Mutating a minibinder against a Bacillales DNA-binding protein

The target was a DNA-binding protein from Bacillales.

Target sequence: MHVFEDWNQKLRKTFNETSNEVVLTVTEAGNMLGLSKDQMKVYVDKNNLTKMQIMRSAHRYLLLKSEIDEIVKNK

Starting binder sequence: SEEEERRKEAKKQIKEILKELGVPESDVDIDMIADNIVEQGMSDKVAALWLLLGLVENGLLGKSNTSKIKSILRKFGIKID

Computed backbone of the complex, before any changes:
Amino acid sequence: MHVFEDWNQKLRKTFNETSNEVVLTVTEAGNMLGLSKDQMKVYVDKNNLTKMQIMRSAHRYLLLKSEIDEIVKNK
Amino acid sequence: SEEEERRKEAKKQIKEILKELGVPESDVDIDMIADNIVEQGMSDKVAALWLLLGLVENGLLGKSNTSKIKSILRKFGIKID
């Protein structure tokens, strides 16, 4: 099966290339910080990290690798 | 302020893209999206990609919308496979 037929993956790749920013899932960001998905969601809210989302009811948002990298650098 | 003017322009752009895609404005939080665009300093190309990515992530666009997605990408000069 060709991964390139998935608009989610295509748009994410293109966004990263065009913006010079890398977006991460909550799970990916959590892995960088040693946190579970649930722990990462709590961390995001407590630390007011940027949530890249399009609707209030959305359960899915993306995070900025640049913000996570800064946390790793300073911890 | 300049920031408020940028938010107004971002909201206008978001509404135009949603209309072209056939996505009702009620399906998204336009104020939240515009805030993100301004706070992150997104160019028009990046903002369009962000909106499309968010719509696909949340199931508001998919394979049936391929021609409309490509039309938006073409309008902004964005190349994709």

All structures and binding effects described here were predicted by computation, not measured at the bench.

1. The starting binder served as the first working design. Its Leu49, in helix 3, lay against the target's Thr14, Phe15 and Thr18, and was mutated to Phe. Predicted affinity decreased sharply. The ring met Leu11 and Phe15 but left both threonines, while the binder's Val46 and Trp50 also lost contacts, suggesting that its bulk displaced the helix.

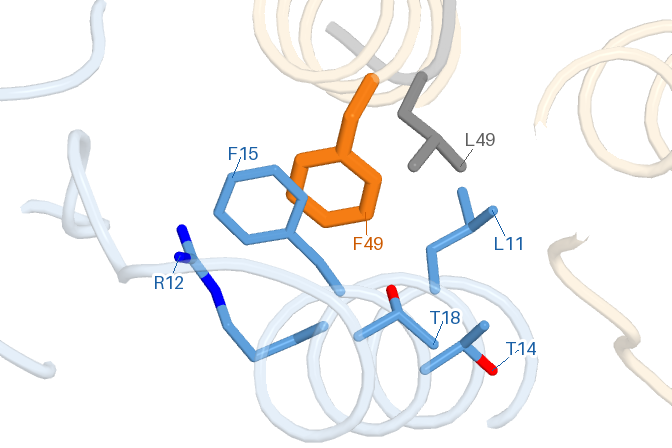
Leu49 to Phe near target Leu11, Phe15 and Thr18, with the old side chain gray, the new one orange and target residues blue. Here and below, any dashes link polar atoms that lie close in one sampled model; a bond that most other predictions lack is treated as absent in the text.

2. Glu57 to Asp shortened a helix 3 side chain that hydrogen-bonded to the target's Asn8. Predicted affinity was essentially unchanged. Asp kept that bond and added a salt bridge to the target's Arg60, with no evident benefit.

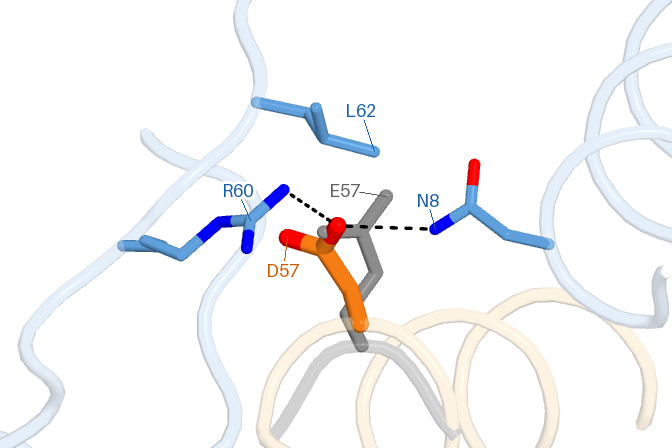
Glu57 to Asp near target Asn8, Arg60 and Leu62.

3. Glu57 to Pro replaced the same partner of the target's Asn8. This decreased predicted affinity. Pro still touched Asn8, but the hydrogen bond was gone. With no polar side chain or backbone NH, it probably served Asn8 poorly and may have strained the helix.

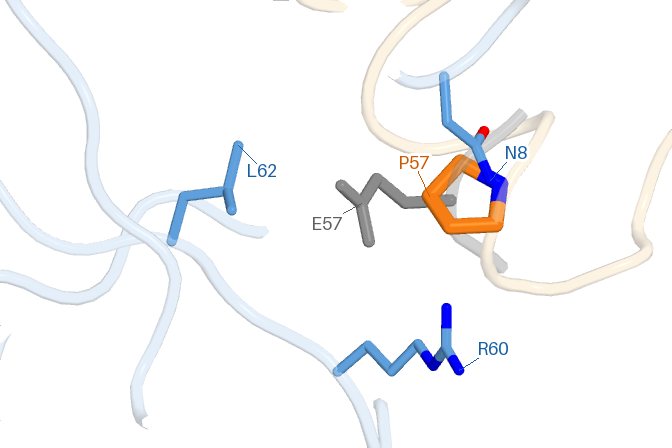
Glu57 to Pro near target Asn8, Arg60 and Leu62.

4. This design combined Val28 to His, Met32 to Tyr, Leu53 to Trp and Ile80 to Asn. On the target, loop residue Val28 had grazed Ile54 and Met55, Met32 in helix 2 had covered Gln53 through Met55, Leu53 in helix 3 had met Leu11, Arg12 and Leu62, and Ile80 in the tail had touched Trp7, Lys10 and Leu11. A large decrease in predicted affinity followed. His28 and Tyr32 gained hydrogen bonds and Trp53 reached further, but Asn80 disengaged and the binder's Asp29 lost its bonds to the target's Ile54 and Arg56. No single mutation could be blamed.

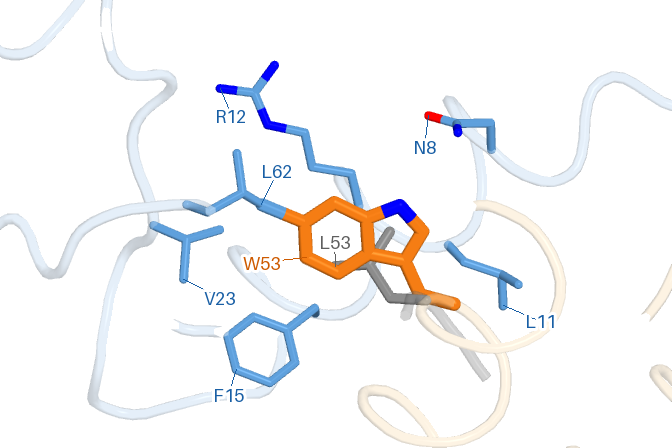
Leu53 to Trp near target Leu11, Arg12, Val23 and Leu62.

5. Lys63 to Trp altered a binder loop residue with no persistent hold on the target. Predicted affinity held level. Trp reached the target's Phe4, but this contact, probably peripheral, seemed to add little.

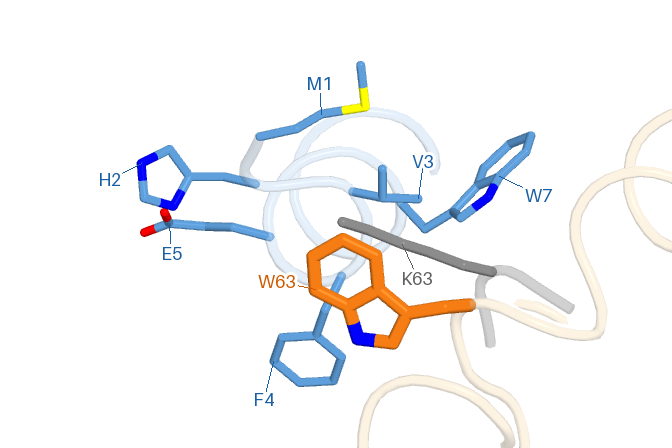
Lys63 to Trp near target Phe4, Glu5 and Trp7.

6. Lys63 to Tyr put a smaller aromatic ring at the same unengaged position. There was no real change in predicted affinity. Tyr also rested against the target's Phe4, reinforcing the impression that a ring here offered no advantage.

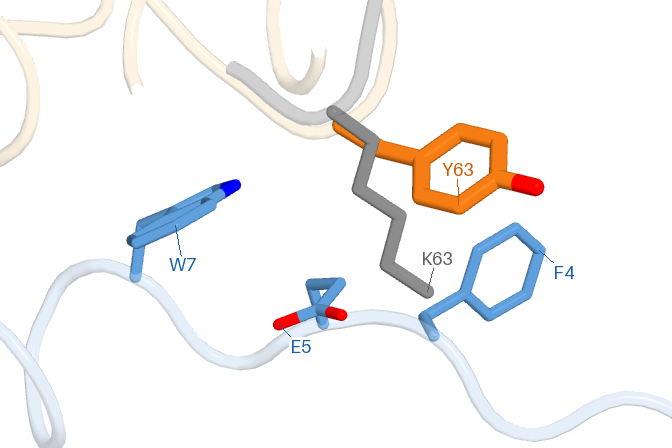
Lys63 to Tyr near target Phe4, Glu5 and Trp7.

7. Leu49 to Tyr changed the residue facing the target's Thr14, Phe15 and Thr18. Predicted affinity decreased, though less than with Phe. Tyr shifted toward Leu11 and Arg12, and the binder's Val46 and Trp50 lost the same contacts as before. The site apparently suited an aliphatic side chain better than a ring.

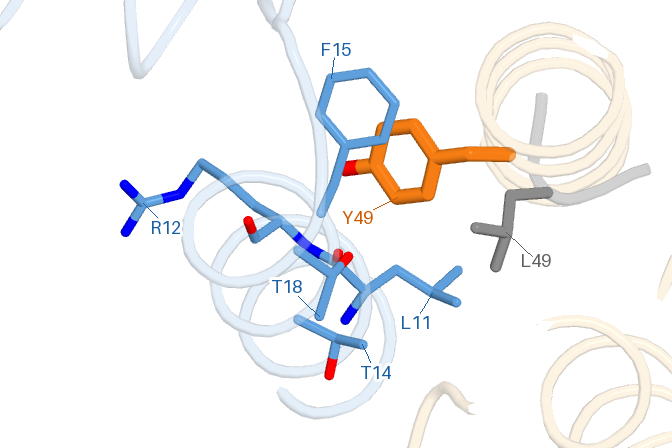
Leu49 to Tyr near target Leu11, Arg12, Phe15 and Thr18.

8. Asp29 to Glu lengthened a loop residue that made a backbone hydrogen bond with the target's Ile54 and a salt bridge with Arg56. Predicted affinity stayed about the same. The backbone bond survived, and Glu lay along Met55 and Arg56 without the bridge, which therefore looked dispensable.

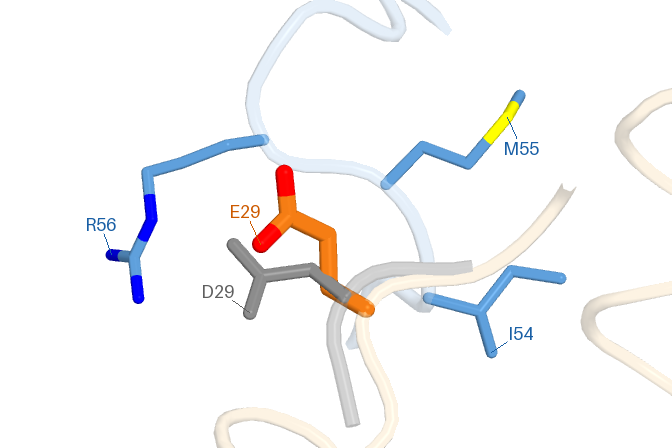
Asp29 to Glu near target Ile54, Met55 and Arg56.

9. Lys45 to Met removed a charge from helix 3, where Lys only brushed the target's Thr18. Predicted affinity decreased steeply, and the binder could no longer be placed reliably on the target. So light an original contact did not explain the result.

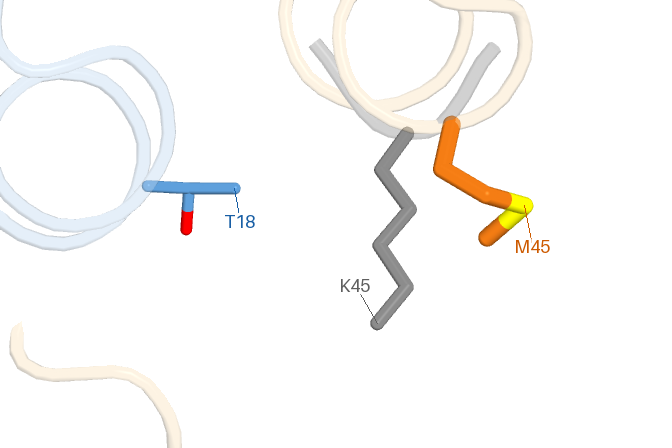
Lys45 to Met near target Thr18, with the variant laid onto the earlier design's pose.

10. Ile33 to Val trimmed a helix 2 residue that leaned on the target's Ile54. Predicted affinity increased, and this became the working design. Val kept the same partner, so the contacts gave no clear reason, although a smaller branched side chain may have fitted more easily.

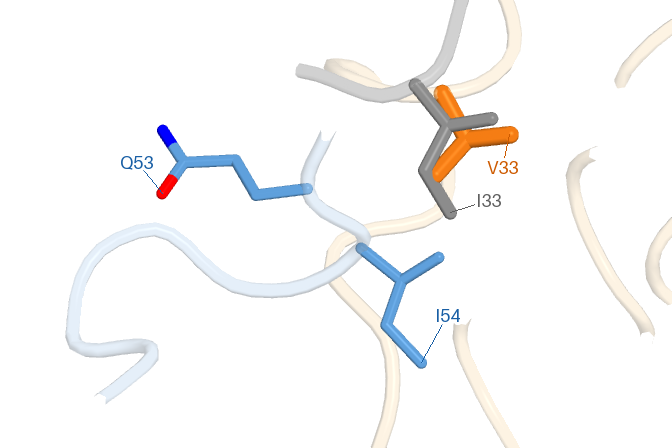
Ile33 to Val near target Gln53 and Ile54.

11. Asp27 to Asn, Leu53 to Phe, Ile80 to Thr and Asp81 to Asn were made together. On the target, loop residue Asp27 had skimmed Met55, Leu53 had met Leu11, Arg12 and Leu62, Ile80 had touched Trp7 and Lys10, and Asp81 had bonded to Lys10 and Lys13. The combination greatly decreased predicted affinity. Asn27 remained marginal, Phe53 added contact with Asn8, and both tail residues let go. Crowding at position 53 or release of the tail could have been responsible.

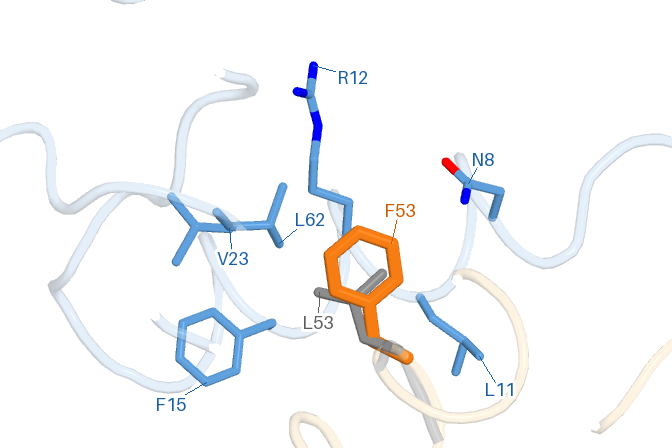
Leu53 to Phe near target Asn8, Leu11, Arg12 and Leu62.

12. Thr66 to Asp changed a helix 4 residue that touched and hydrogen-bonded to the target's Trp7. The result was an increase in predicted affinity, and the mutation joined Val33 in the working design. Asp kept the bond and also contacted the target's Glu5, while several contacts shifted elsewhere. A carboxylate may have been a better acceptor for the indole NH, despite the acidic neighbour.

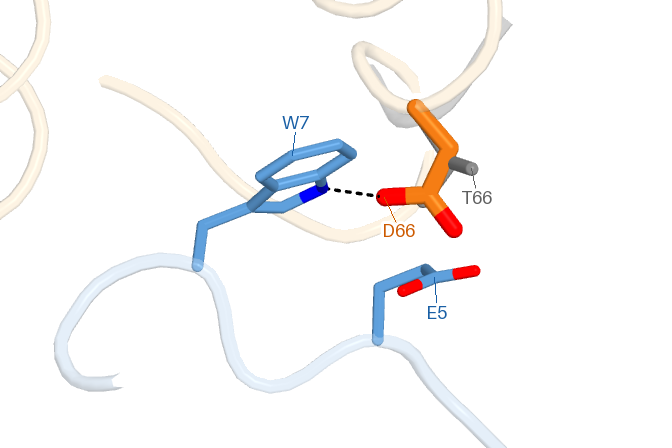
Thr66 to Asp near target Glu5 and Trp7.

13. Helix 3 received Leu49 to Ile, Trp50 to Phe, Gly54 to Leu and Val56 to Ser. On the target, Leu49 had faced Thr14, Phe15 and Thr18, Trp50 had spanned Phe15, Met52 and Gln53, Gly54 had hardly reached Ile54, and Val56 had touched Trp7 and Asn8. Predicted affinity increased, and all four entered the working design. Ile49 kept the same partners, Phe50 gave up Gln53, Leu54 covered Met52 through Ile54, and Ser56 hydrogen-bonded to Asn8's side chain and backbone. The smaller ring may have made room for Leu54 while Ser satisfied a polar site, but no mutation was tested alone.

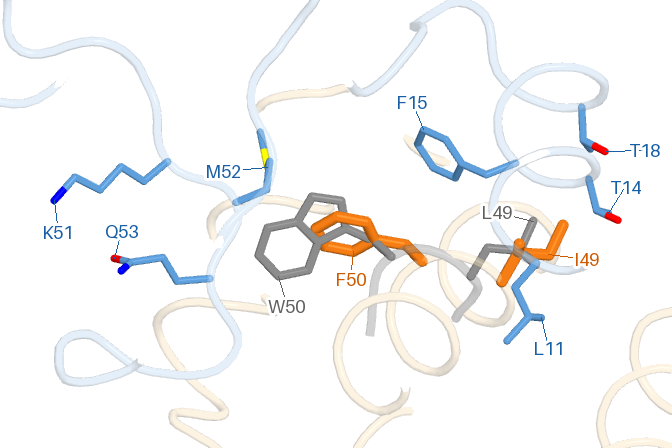
Leu49 to Ile and Trp50 to Phe near target Phe15, Thr18, Met52 and Gln53.

14. Lys70 to Glu reversed the charge of a helix 4 residue that lay against the target's Trp7 and formed a salt bridge with Glu5. Predicted affinity hardly moved. Glu lost the bridge but stayed on Trp7, suggesting that the side chain's nonpolar stem mattered more than its charge.

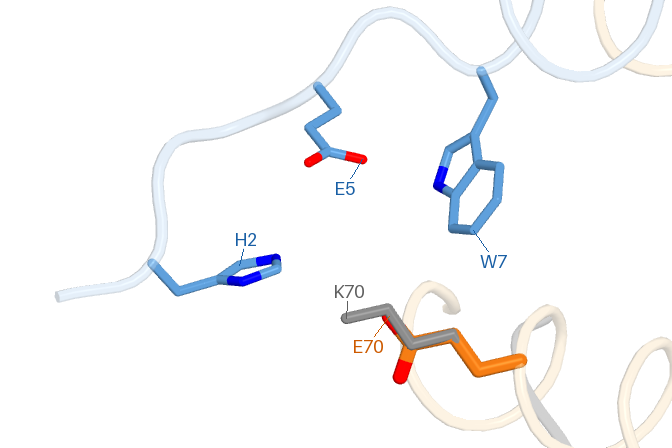
Lys70 to Glu near target His2, Glu5 and Trp7.

15. Leu53 to Trp was now made alone, at a binder position surrounded by the target's Leu11, Arg12, Phe15 and Leu62. It decreased predicted affinity markedly. Trp kept those partners and reached Val23 and Thr25, while the binder's Gln40 lost the target's Met52. The pocket probably could not take the ring without strain, consistent with both earlier designs carrying an aromatic here.

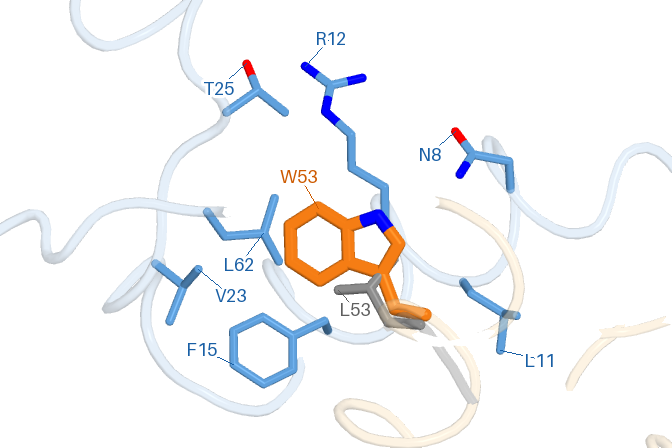
Leu53 to Trp near target Leu11, Phe15, Val23, Thr25 and Leu62.

16. Glu57 to Val replaced a binder side chain that hydrogen-bonded to the target's Asn8 and touched Leu62. Predicted affinity remained much as it was. Val lay against Arg60 and bonded to Asn8 through its own backbone. Alongside Asp and Pro, this suggested that keeping a bond to Asn8 mattered more than keeping the acid.

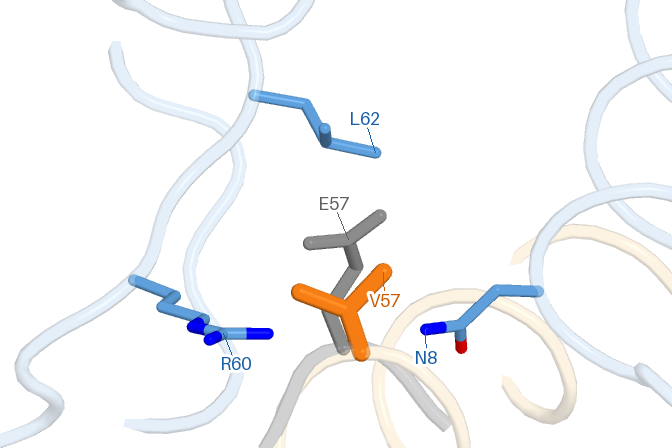
Glu57 to Val near target Asn8, Arg60 and Leu62.

17. Asp81 to Asn neutralized the side chain of the binder's last residue, whose backbone hydrogen-bonded to the target's Lys10. No appreciable shift in predicted affinity resulted. The bond persisted, presumably because it did not depend on the side chain.

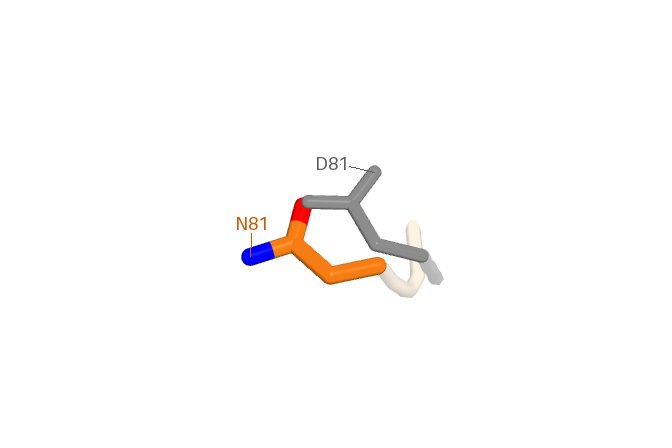
Asp81 to Asn, with no target residue close enough to be drawn.

18. Met32 to Leu altered the helix 2 residue resting on the target's Gln53, Met55 and Arg56. Predicted affinity was about equal to that of the working design. Leu kept the same partners, so either hydrophobic side chain appeared adequate.

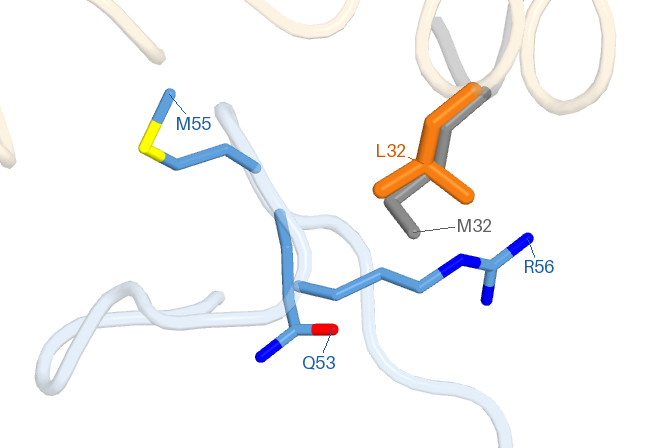
Met32 to Leu near target Gln53, Met55 and Arg56.

Design 13 was the best overall, with predicted affinity far above the starting binder's and a confidently modelled interface. It carried Ile33 to Val, Leu49 to Ile, Trp50 to Phe, Gly54 to Leu, Val56 to Ser and Thr66 to Asp.

Final binder sequence: SEEEERRKEAKKQIKEILKELGVPESDVDIDMVADNIVEQGMSDKVAAIFLLLLLSENGLLGKSNDSKIKSILRKFGIKID

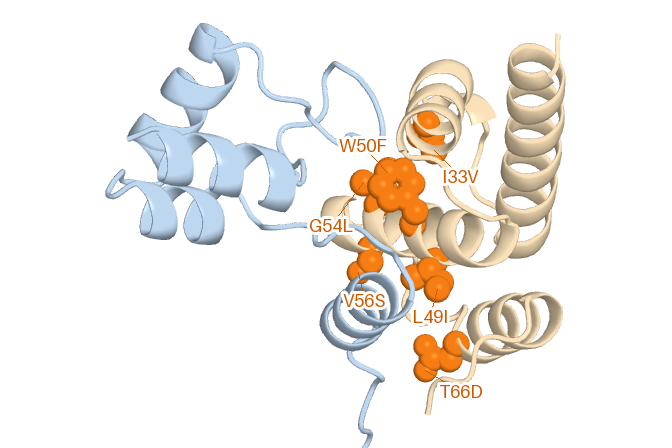
The final complex, with the target pale blue, the binder pale orange and side chains differing from the start as orange spheres.

The predictions favored moderately sized hydrophobic residues on binder helix 3, with Ile or Leu at 49 and Leu at 53 facing the target's Leu11, Phe15 and Thr18. The target's Met52 to Ile54 stretch was served by the binder's Phe50, Leu54 and Val33 and a backbone bond from position 29. Its Asn8 suited hydrogen-bonding partners at 56 and 57, and its Trp7 suited Asp66 amid nonpolar contacts from Ile69, Leu73 and Ile80. Support for Ile49, Phe50, Leu54 and Ser56 came only as a group.

The predictions disfavored aromatic rings at binder positions 49 and 53, Pro at 57 and Met at 45, and possibly polar residues at 80, though these were never tested alone. Salt bridges from 29, 57 and 70 and rings at 63 made little predicted difference.